Editing a nanobody against a DUF1883 domain-containing protein

The site on this protein, from Achromobacter sp. AONIH1, poses a mixed chemical problem. A glycine-rich stretch offers mainly backbone for hydrogen bonding, while the residues around it present aromatic rings and positively charged arginines. The binder is a 126-residue nanobody (VHH).

Target sequence: MDFLHKREYLHEGDVVVVDCSHRCNIWVTNDTNFSNYKNGRQYRGYGGGYTQLPARIPIPSTGYWNITLDLGGGSANIRHSIQILKA

Starting binder sequence: QVQLQESGGGLVQAGGSLRLSCAASGSISSKKPMGWYRQAPGKEREFVAGISYGGGTLYADSVKGRFTISRDNAKNTVYLQMNSLKPEDTAVYYCAVFKDRELHGGPIAPSEVLYWGQGTQVTVSS

Predicted complex (target, then binder):
Amino acid sequence: MDFLHKREYLHEGDVVVVDCSHRCNIWVTNDTNFSNYKNGRQYRGYGGGYTQLPARIPIPSTGYWNITLDLGGGSANIRHSIQILKA
Amino acid sequence: QVQLQESGGGLVQAGGSLRLSCAASGSISSKKPMGWYRQAPGKEREFVAGISYGGGTLYADSVKGRFTISRDNAKNTVYLQMNSLKPEDTAVYYCAVFKDRELHGGPIAPSEVLYWGQGTQVTVSS
């Protein structure tokens, strides 16, 4: 499955703001759950499918986080933006 | 503790629509995800849809494109708009509040539910 990915060091209370050209799945995951996502295993994270954009996803703790965008199996090009609003 | 009250169930002909509501009372300051499960006679309770506090959604494959989950955080209420209903959708529908703030990338096991509603019957006639 094609996806866009950005790994960031973020702090508790930061907000990931994601916009995209399509309804898309947006996930914010730790490294373990990003590995599960990438390998088609069960994973947990913050996010889901979004039809109302931009999505605003608060960061629950300080550490490295993986931001992924996908179309749920599609391969179309995704015009997007990812902004981090610092706490 | 949180108490969940479903409404909006009933009898509808195939192809019709229903809108379920579930109001949560008590503390929701935890910003937990909410969702819907259903249980047909003789079958296990199954995940239908989930929604995070921030509006991220998940759907079971059997309902994608037909059902829409939404929530109103100010009213502590989750909704399920059910369109293009089929006799196979006949079940008791249960509102749920999940234990964790995280969602899963697929169907969420009933063991992840913290609070269950009492259920509302949906019957779809052919």

Numbering is sequential along each chain and follows no antibody scheme. All structures and binding effects here are computed, and would need confirming by experiment.

The starting binder meets the target's loop around Arg44 through CDR3, and the following strand at Gly49 through CDR2. Each mutant is built on and compared with the template, the best design so far. All edits are in the binder.

Mutant 1. The edit p.Gly106Arg replaces a CDR3 glycine that grazes target Gln42. Once it is introduced, the nanobody is predicted to bind more weakly, and the edit is dropped. The arginine rests against target Gln42 and Tyr43, but this may not repay the loss of glycine's flexibility or the added positive charge near an arginine-bearing loop.

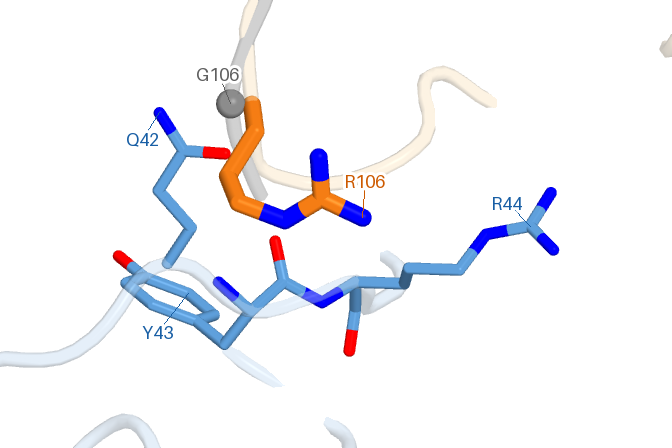
The edit p.Gly106Arg near target Gln42, Tyr43 and Arg44, with the old binder laid onto the new pose (old side chain gray, new one orange, target residues blue). These views use one predicted model apiece and draw its polar contacts as dashes; the text goes by what most predictions agree on, which may be fewer bonds.

Mutant 2. The edit p.Arg101Glu reverses the charge of a CDR3 residue that has no stable contact with the target. Relative to the template, it is predicted to favor complex formation, and this mutant becomes the template. Glu101 only brushes target Tyr46, so the gain plausibly comes from a better overall charge match with the target's arginines.

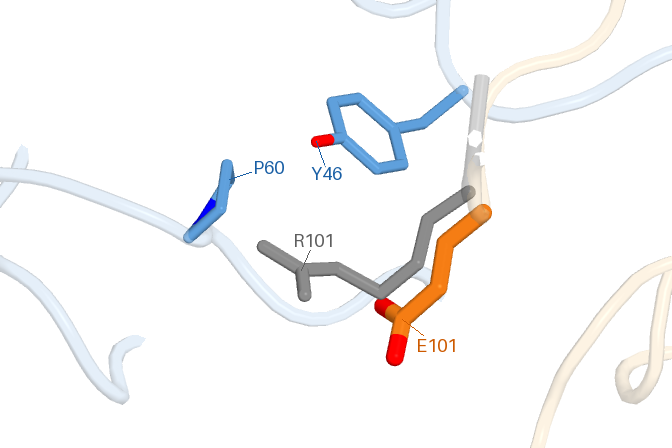
The edit p.Arg101Glu with target Tyr46 and Pro60.

Mutant 3. This mutant combines p.Gly56Ser, p.Asp100Glu and p.Glu101Tyr. In CDR2, Gly56 lies lightly along target Gly47 to Tyr50; in CDR3, Asp100 forms a salt bridge with target Arg44 and Glu101 brushes target Tyr46. The variant is expected to bind far less strongly and is discarded. No reliable complex is modelled, so crowding at position 56, a displaced carboxylate and a lost charge all remain possible causes.

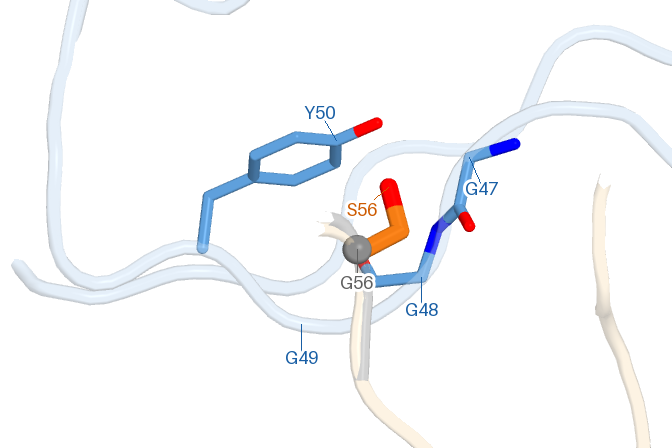
The edit p.Gly56Ser, laid onto the earlier design's pose, with target Gly47 to Tyr50.

Mutant 4. The edit p.Gly55Arg alters a CDR2 glycine in faint contact with target Gly49 and Tyr50. The binder carrying it underperforms the template in predicted binding and is set aside. Arg55 adds only a glancing contact with target Gln52, while binder Glu102 gains a salt bridge to target Arg44. The contacts do not explain the decline, though a stiffer turn or the extra positive charge might.

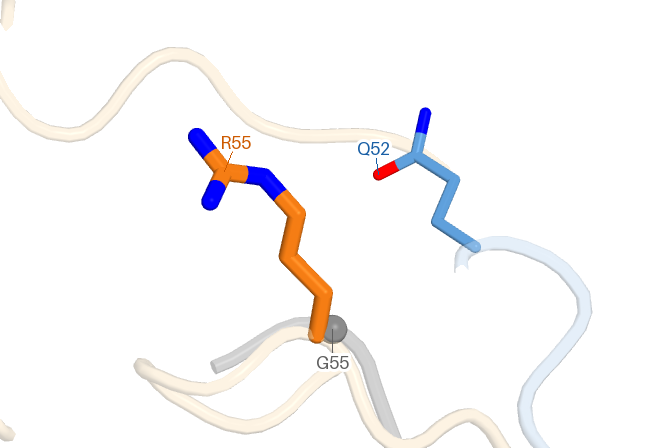
The edit p.Gly55Arg with target Gln52.

Mutant 5. The edits p.His104Trp, p.Gly105Tyr and p.Glu112Gln all fall in CDR3. His104 hydrogen-bonds to target Gln42 and Arg44 and lies against the latter, Gly105 pairs its backbone with that of target Tyr43, and Glu112 forms a salt bridge with target Arg44. Together the edits are predicted to make a much looser binder, and none is kept. Trp104 lies against target Gln42 and Arg44 without the hydrogen bonds, and Tyr105 keeps the backbone pairing while leaning on target Tyr43. Gln112 loses the salt bridge, although binder Glu102 gains one. Lost polar contacts and added bulk may both contribute.

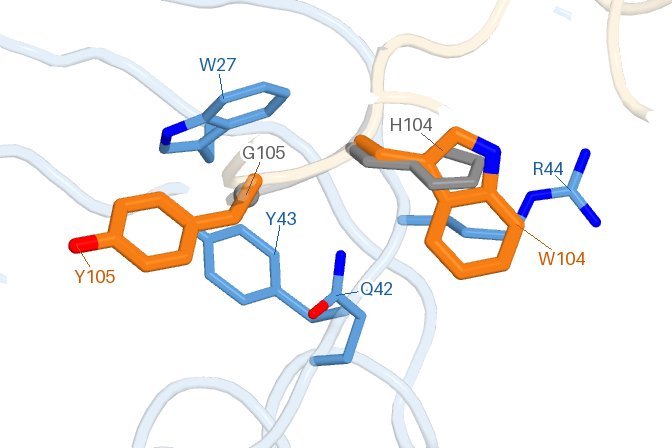
The edits p.His104Trp and p.Gly105Tyr with target Trp27, Gln42, Tyr43 and Arg44.

Mutant 6. The edit p.Leu103Tyr replaces the CDR3 leucine that nestles against target Trp27 and pairs its backbone with target Gly45. With tyrosine in place, predicted binding weakens, so leucine stays. The backbone pairing survives, Tyr103 hydrogen-bonds to the backbone of target Gly47, and binder Glu101 settles against target Tyr46. Packing against target Trp27 disappears, however, suggesting that it is worth more than these additions.

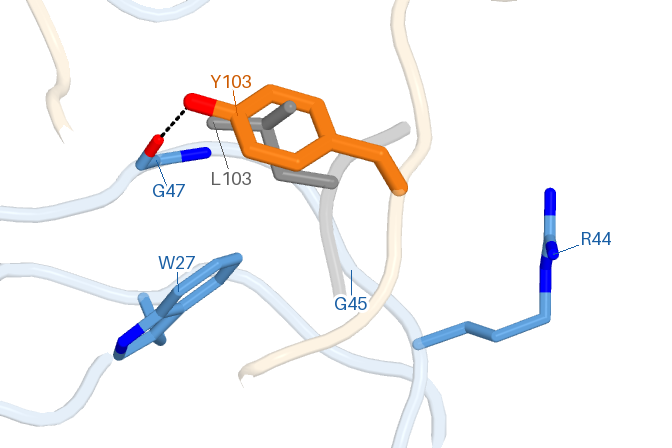
The edit p.Leu103Tyr with target Trp27, Arg44, Gly45 and Gly47.

Mutant 7. Here p.Gly56Tyr, p.Gly105Asn and p.Glu112Asp alter, respectively, the glycine beside target Gly47 to Tyr50, the backbone partner of target Tyr43 and a salt-bridge partner of target Arg44. Relative to the template, the set is predicted to strongly disfavor complex formation and is dropped. The model finds no dependable binding arrangement, and this mutant alone cannot show which edit is responsible.

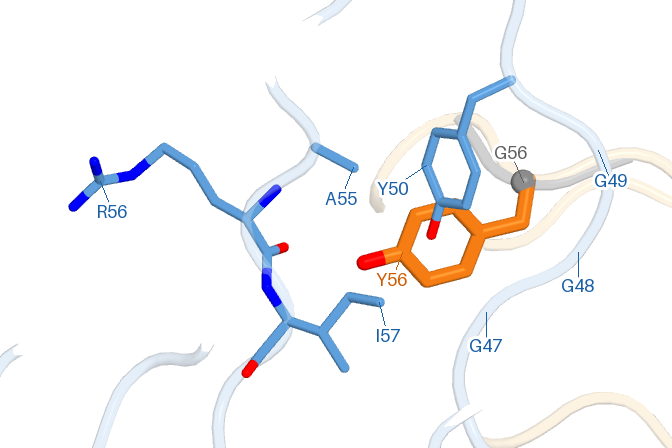
The edit p.Gly56Tyr, laid onto the earlier design's pose, with target Gly47 to Tyr50 and Ala55 to Ile57.

Mutant 8. The edits are p.Gly56Leu, p.Thr57Arg and p.Gly105Pro. Gly56 skims the target strand, its CDR2 neighbor Thr57 hydrogen-bonds to the backbone of target Gly49, and Gly105 pairs with target Tyr43. The variant is expected to bind far less strongly and is not kept. Again no credible complex emerges. Proline lacks the amide hydrogen used in backbone pairing, and the larger CDR2 side chains could obstruct the strand, but these effects cannot be separated.

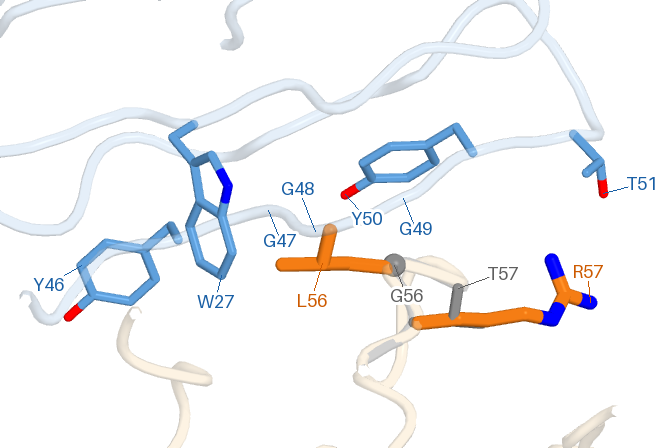
The edits p.Gly56Leu and p.Thr57Arg, laid onto the earlier design's pose, with target Trp27 and Tyr46 to Thr51.

Mutant 9. The edits p.Thr57Ser, p.Leu103Asp and p.Gly105Ser change the backbone partners of target Gly49, Gly45 and Tyr43, respectively; Leu103 also contacts target Trp27. This binder roughly matches the template in predicted binding and does not replace it. All the backbone pairings persist. Asp103 lies against target Trp27 and Tyr46 and adds hydrogen bonds to target Arg44 and Gly47, while Ser105 adds packing and hydrogen bonding at target Tyr43. A salt bridge to target Arg44 passes from binder Glu112 to Glu102. Gains may be offset by this rearrangement or by the cost of desolvating aspartate.

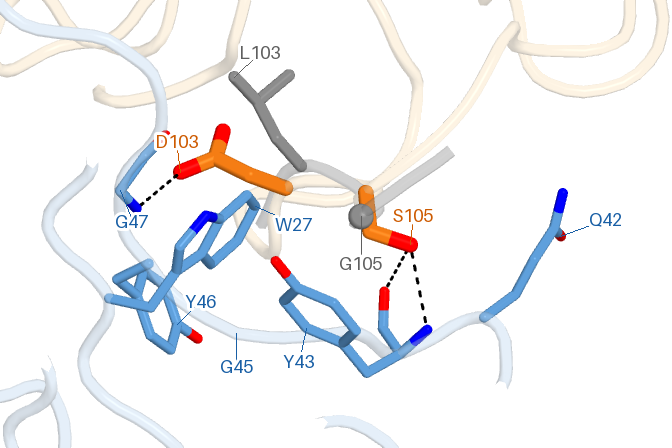
The edits p.Leu103Asp and p.Gly105Ser with target Trp27, Gln42, Tyr43 and Gly45 to Gly47.

Mutant 10. The edit p.Gly54Ala adds a methyl group to a CDR2 glycine that grazes target Tyr50. It is predicted to make the binder much looser and is discarded. Ala54 makes only faint contacts with target Tyr50, Arg56 and Pro58, which do not explain so large a loss. The turn may need a backbone conformation that alanine adopts poorly.

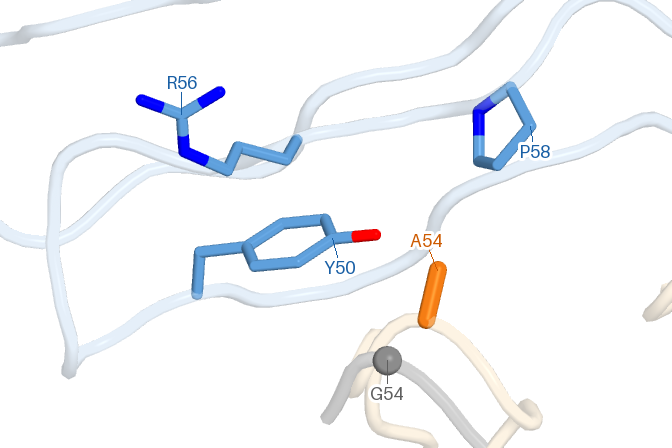
The edit p.Gly54Ala with target Tyr50, Arg56 and Pro58.

Mutant 11. The edit p.Gly54Arg puts a long, charged side chain at the same position beside target Tyr50. Once it is introduced, predicted binding becomes much weaker, and the template stands. Arg54 leans on target Pro58 and no longer touches target Tyr50. It may strain the turn as alanine could, while also bringing like charge toward target Arg56.

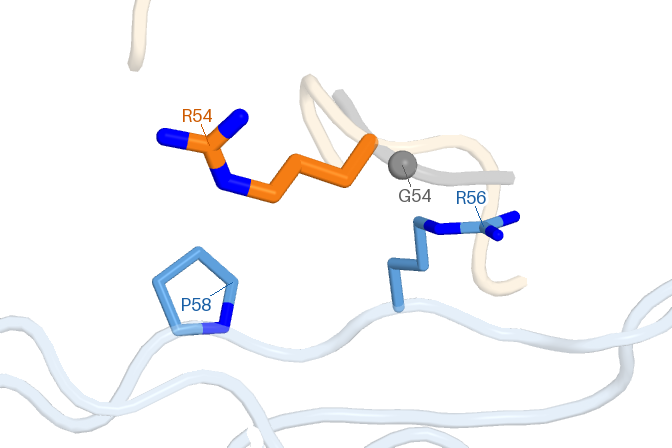
The edit p.Gly54Arg with target Arg56 and Pro58.

Mutant 12. The edit p.Glu112Asp, now alone, shortens the CDR3 side chain that forms a salt bridge with target Arg44. It is predicted to disfavor complex formation relative to the template, so glutamate remains. Asp112 keeps the charge but scarcely reaches the arginine, suggesting that the bridge needs glutamate's extra methylene.

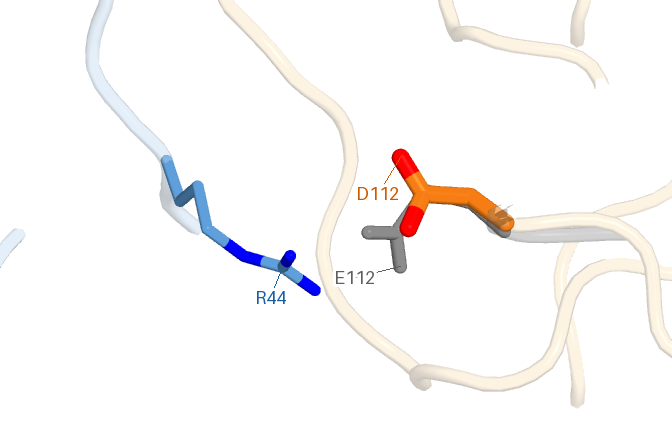
The edit p.Glu112Asp with target Arg44.

Mutant 13. This mutant carries p.Glu101Val, p.Gly105Phe and p.Gly106Asn in CDR3. Glu101 and Gly106 lightly touch target Tyr46 and Gln42, respectively, and Gly105 pairs with target Tyr43. The variant is expected to bind far less strongly and is dropped. Val101 and Phe105 hold no lasting target contact, and Asn106 only grazes target Gln42. Losing both the backbone pairing and a negative charge could explain the result, although no edit is isolated.

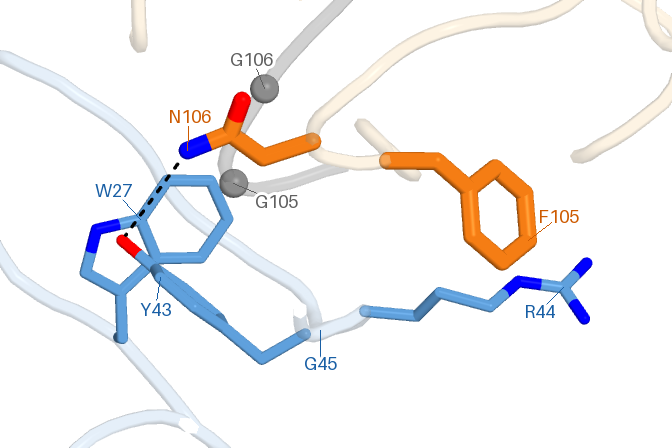
The edits p.Gly105Phe and p.Gly106Asn, with the old binder laid onto the new pose, near target Trp27 and Tyr43 to Gly45.

Mutant 14. The edit p.Gly56Tyr, on its own, replaces the glycine lying along target Gly47 to Tyr50. The binder carrying it falls far below the template in predicted binding and is set aside. No trustworthy complex is modelled, so this edit could by itself account for mutant 7. Serine and leucine here accompanied the same result, suggesting that the close approach to the strand leaves no room for a side chain.

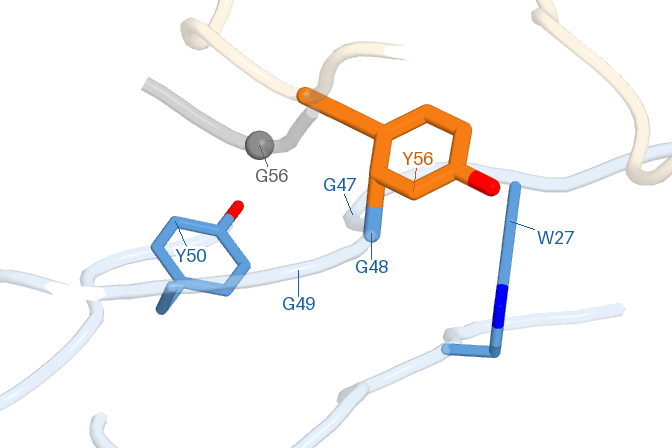
The edit p.Gly56Tyr with target Trp27 and Gly47 to Tyr50.

Mutant 15. The edits are p.Gly54Asn, p.His104Met and p.Gly105Ser. Gly54 grazes target Tyr50, His104 hydrogen-bonds to target Gln42 and Arg44, and Gly105 pairs with target Tyr43. Together they are predicted to make a tighter binder, which becomes the template. Asn54 hydrogen-bonds to target Tyr50, and asparagine tolerates glycine-like backbone conformations better than alanine or arginine does. Met104 lies against target Gln42 and Arg44 without histidine's hydrogen bonds. Ser105 keeps the backbone pairing, adds packing and hydrogen bonding at target Tyr43, and bonds to target Gln42 through its backbone. Any of these may contribute to the gain.

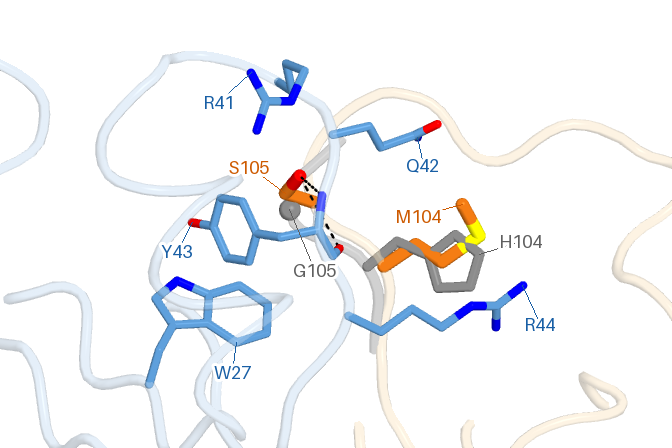
The edits p.His104Met and p.Gly105Ser with target Trp27 and Arg41 to Arg44.

Mutant 16. The edit p.Leu58Asn changes a CDR2 residue with no persistent target contact. Once it is introduced, the nanobody is predicted to bind more tightly, and this mutant becomes the template. Asn58 also stays clear of the target, so contacts do not explain the gain. An indirect effect on neighboring Thr57 is conceivable.

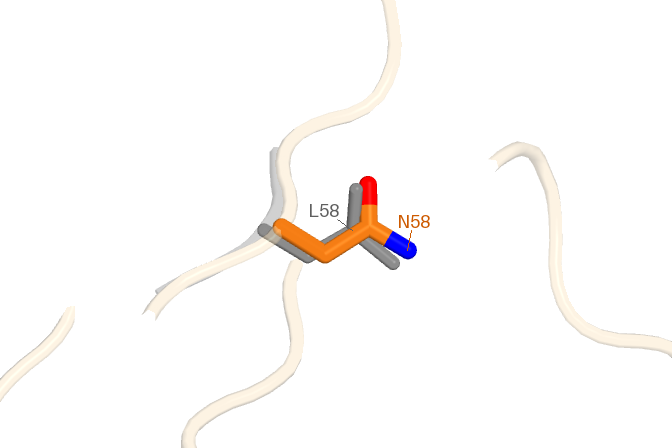
The edit p.Leu58Asn, with no target residue close enough to be drawn.

Mutant 17. The edit p.Leu103Met replaces the leucine that contacts target Trp27 and pairs with target Gly45. It is predicted to leave complex formation about the same as with the template, which is retained. Met103 preserves both interactions, so a flexible nonpolar chain of similar size appears to serve equally well.

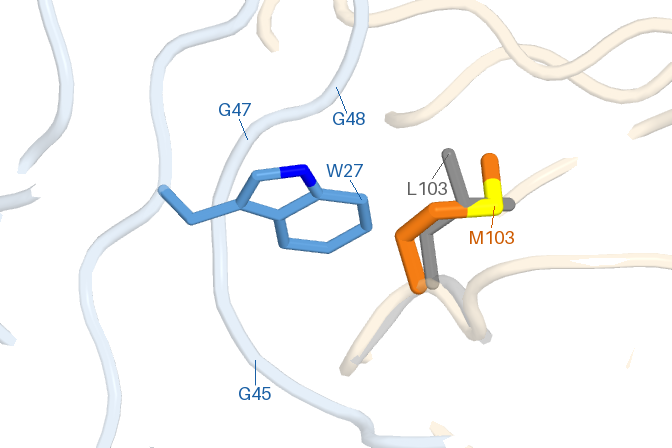
The edit p.Leu103Met with target Trp27, Gly45, Gly47 and Gly48.

The best design overall is mutant 16, carrying p.Gly54Asn, p.Leu58Asn, p.Arg101Glu, p.His104Met and p.Gly105Ser. Its interface is modelled with confidence, and its predicted binding is far better than that of the starting binder.

Final binder sequence: QVQLQESGGGLVQAGGSLRLSCAASGSISSKKPMGWYRQAPGKEREFVAGISYNGGTNYADSVKGRFTISRDNAKNTVYLQMNSLKPEDTAVYYCAVFKDEELMSGPIAPSEVLYWGQGTQVTVSS

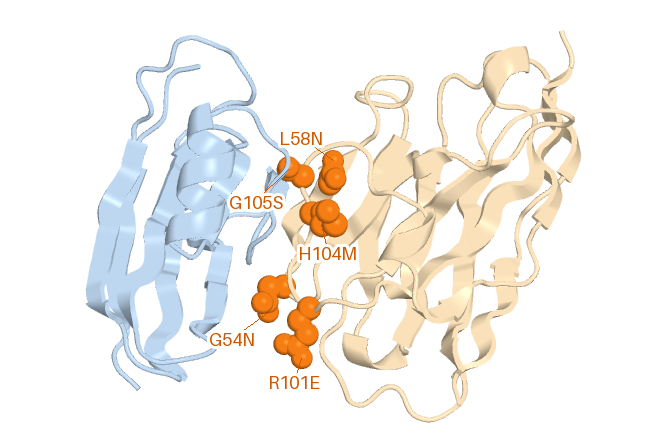
The whole final complex, with the target pale blue, the binder pale orange and the side chains that differ from the start as orange spheres.

Against this target, the predictions favor a binder that pairs with exposed backbone: Thr57 with target Gly49, Leu103 with target Gly45, and Ser105 with target Tyr43. Binder Ser52, Gly56 and Pro107 add hydrogen bonds to target Gly47, Tyr50 and Gln42, respectively. Target Arg44 is best met by carboxylates with enough reach, here Asp100 and Glu112, with Glu102 and Met104 packed alongside. Position 103 suits leucine or methionine against target Trp27, and position 105 suits glycine or serine. Position 101 favors glutamate over arginine, and position 58 asparagine over leucine. Asparagine at 54 is supported only in combination, and its bond to target Tyr50 is not among the final model's main contacts.

The predictions argue against replacing Gly56, placing alanine at 54, introducing arginine at 54, 55 or 106, putting tyrosine at 103, or shortening Glu112. Aromatic residues and proline at 105 also warrant caution, although they appear only alongside other edits.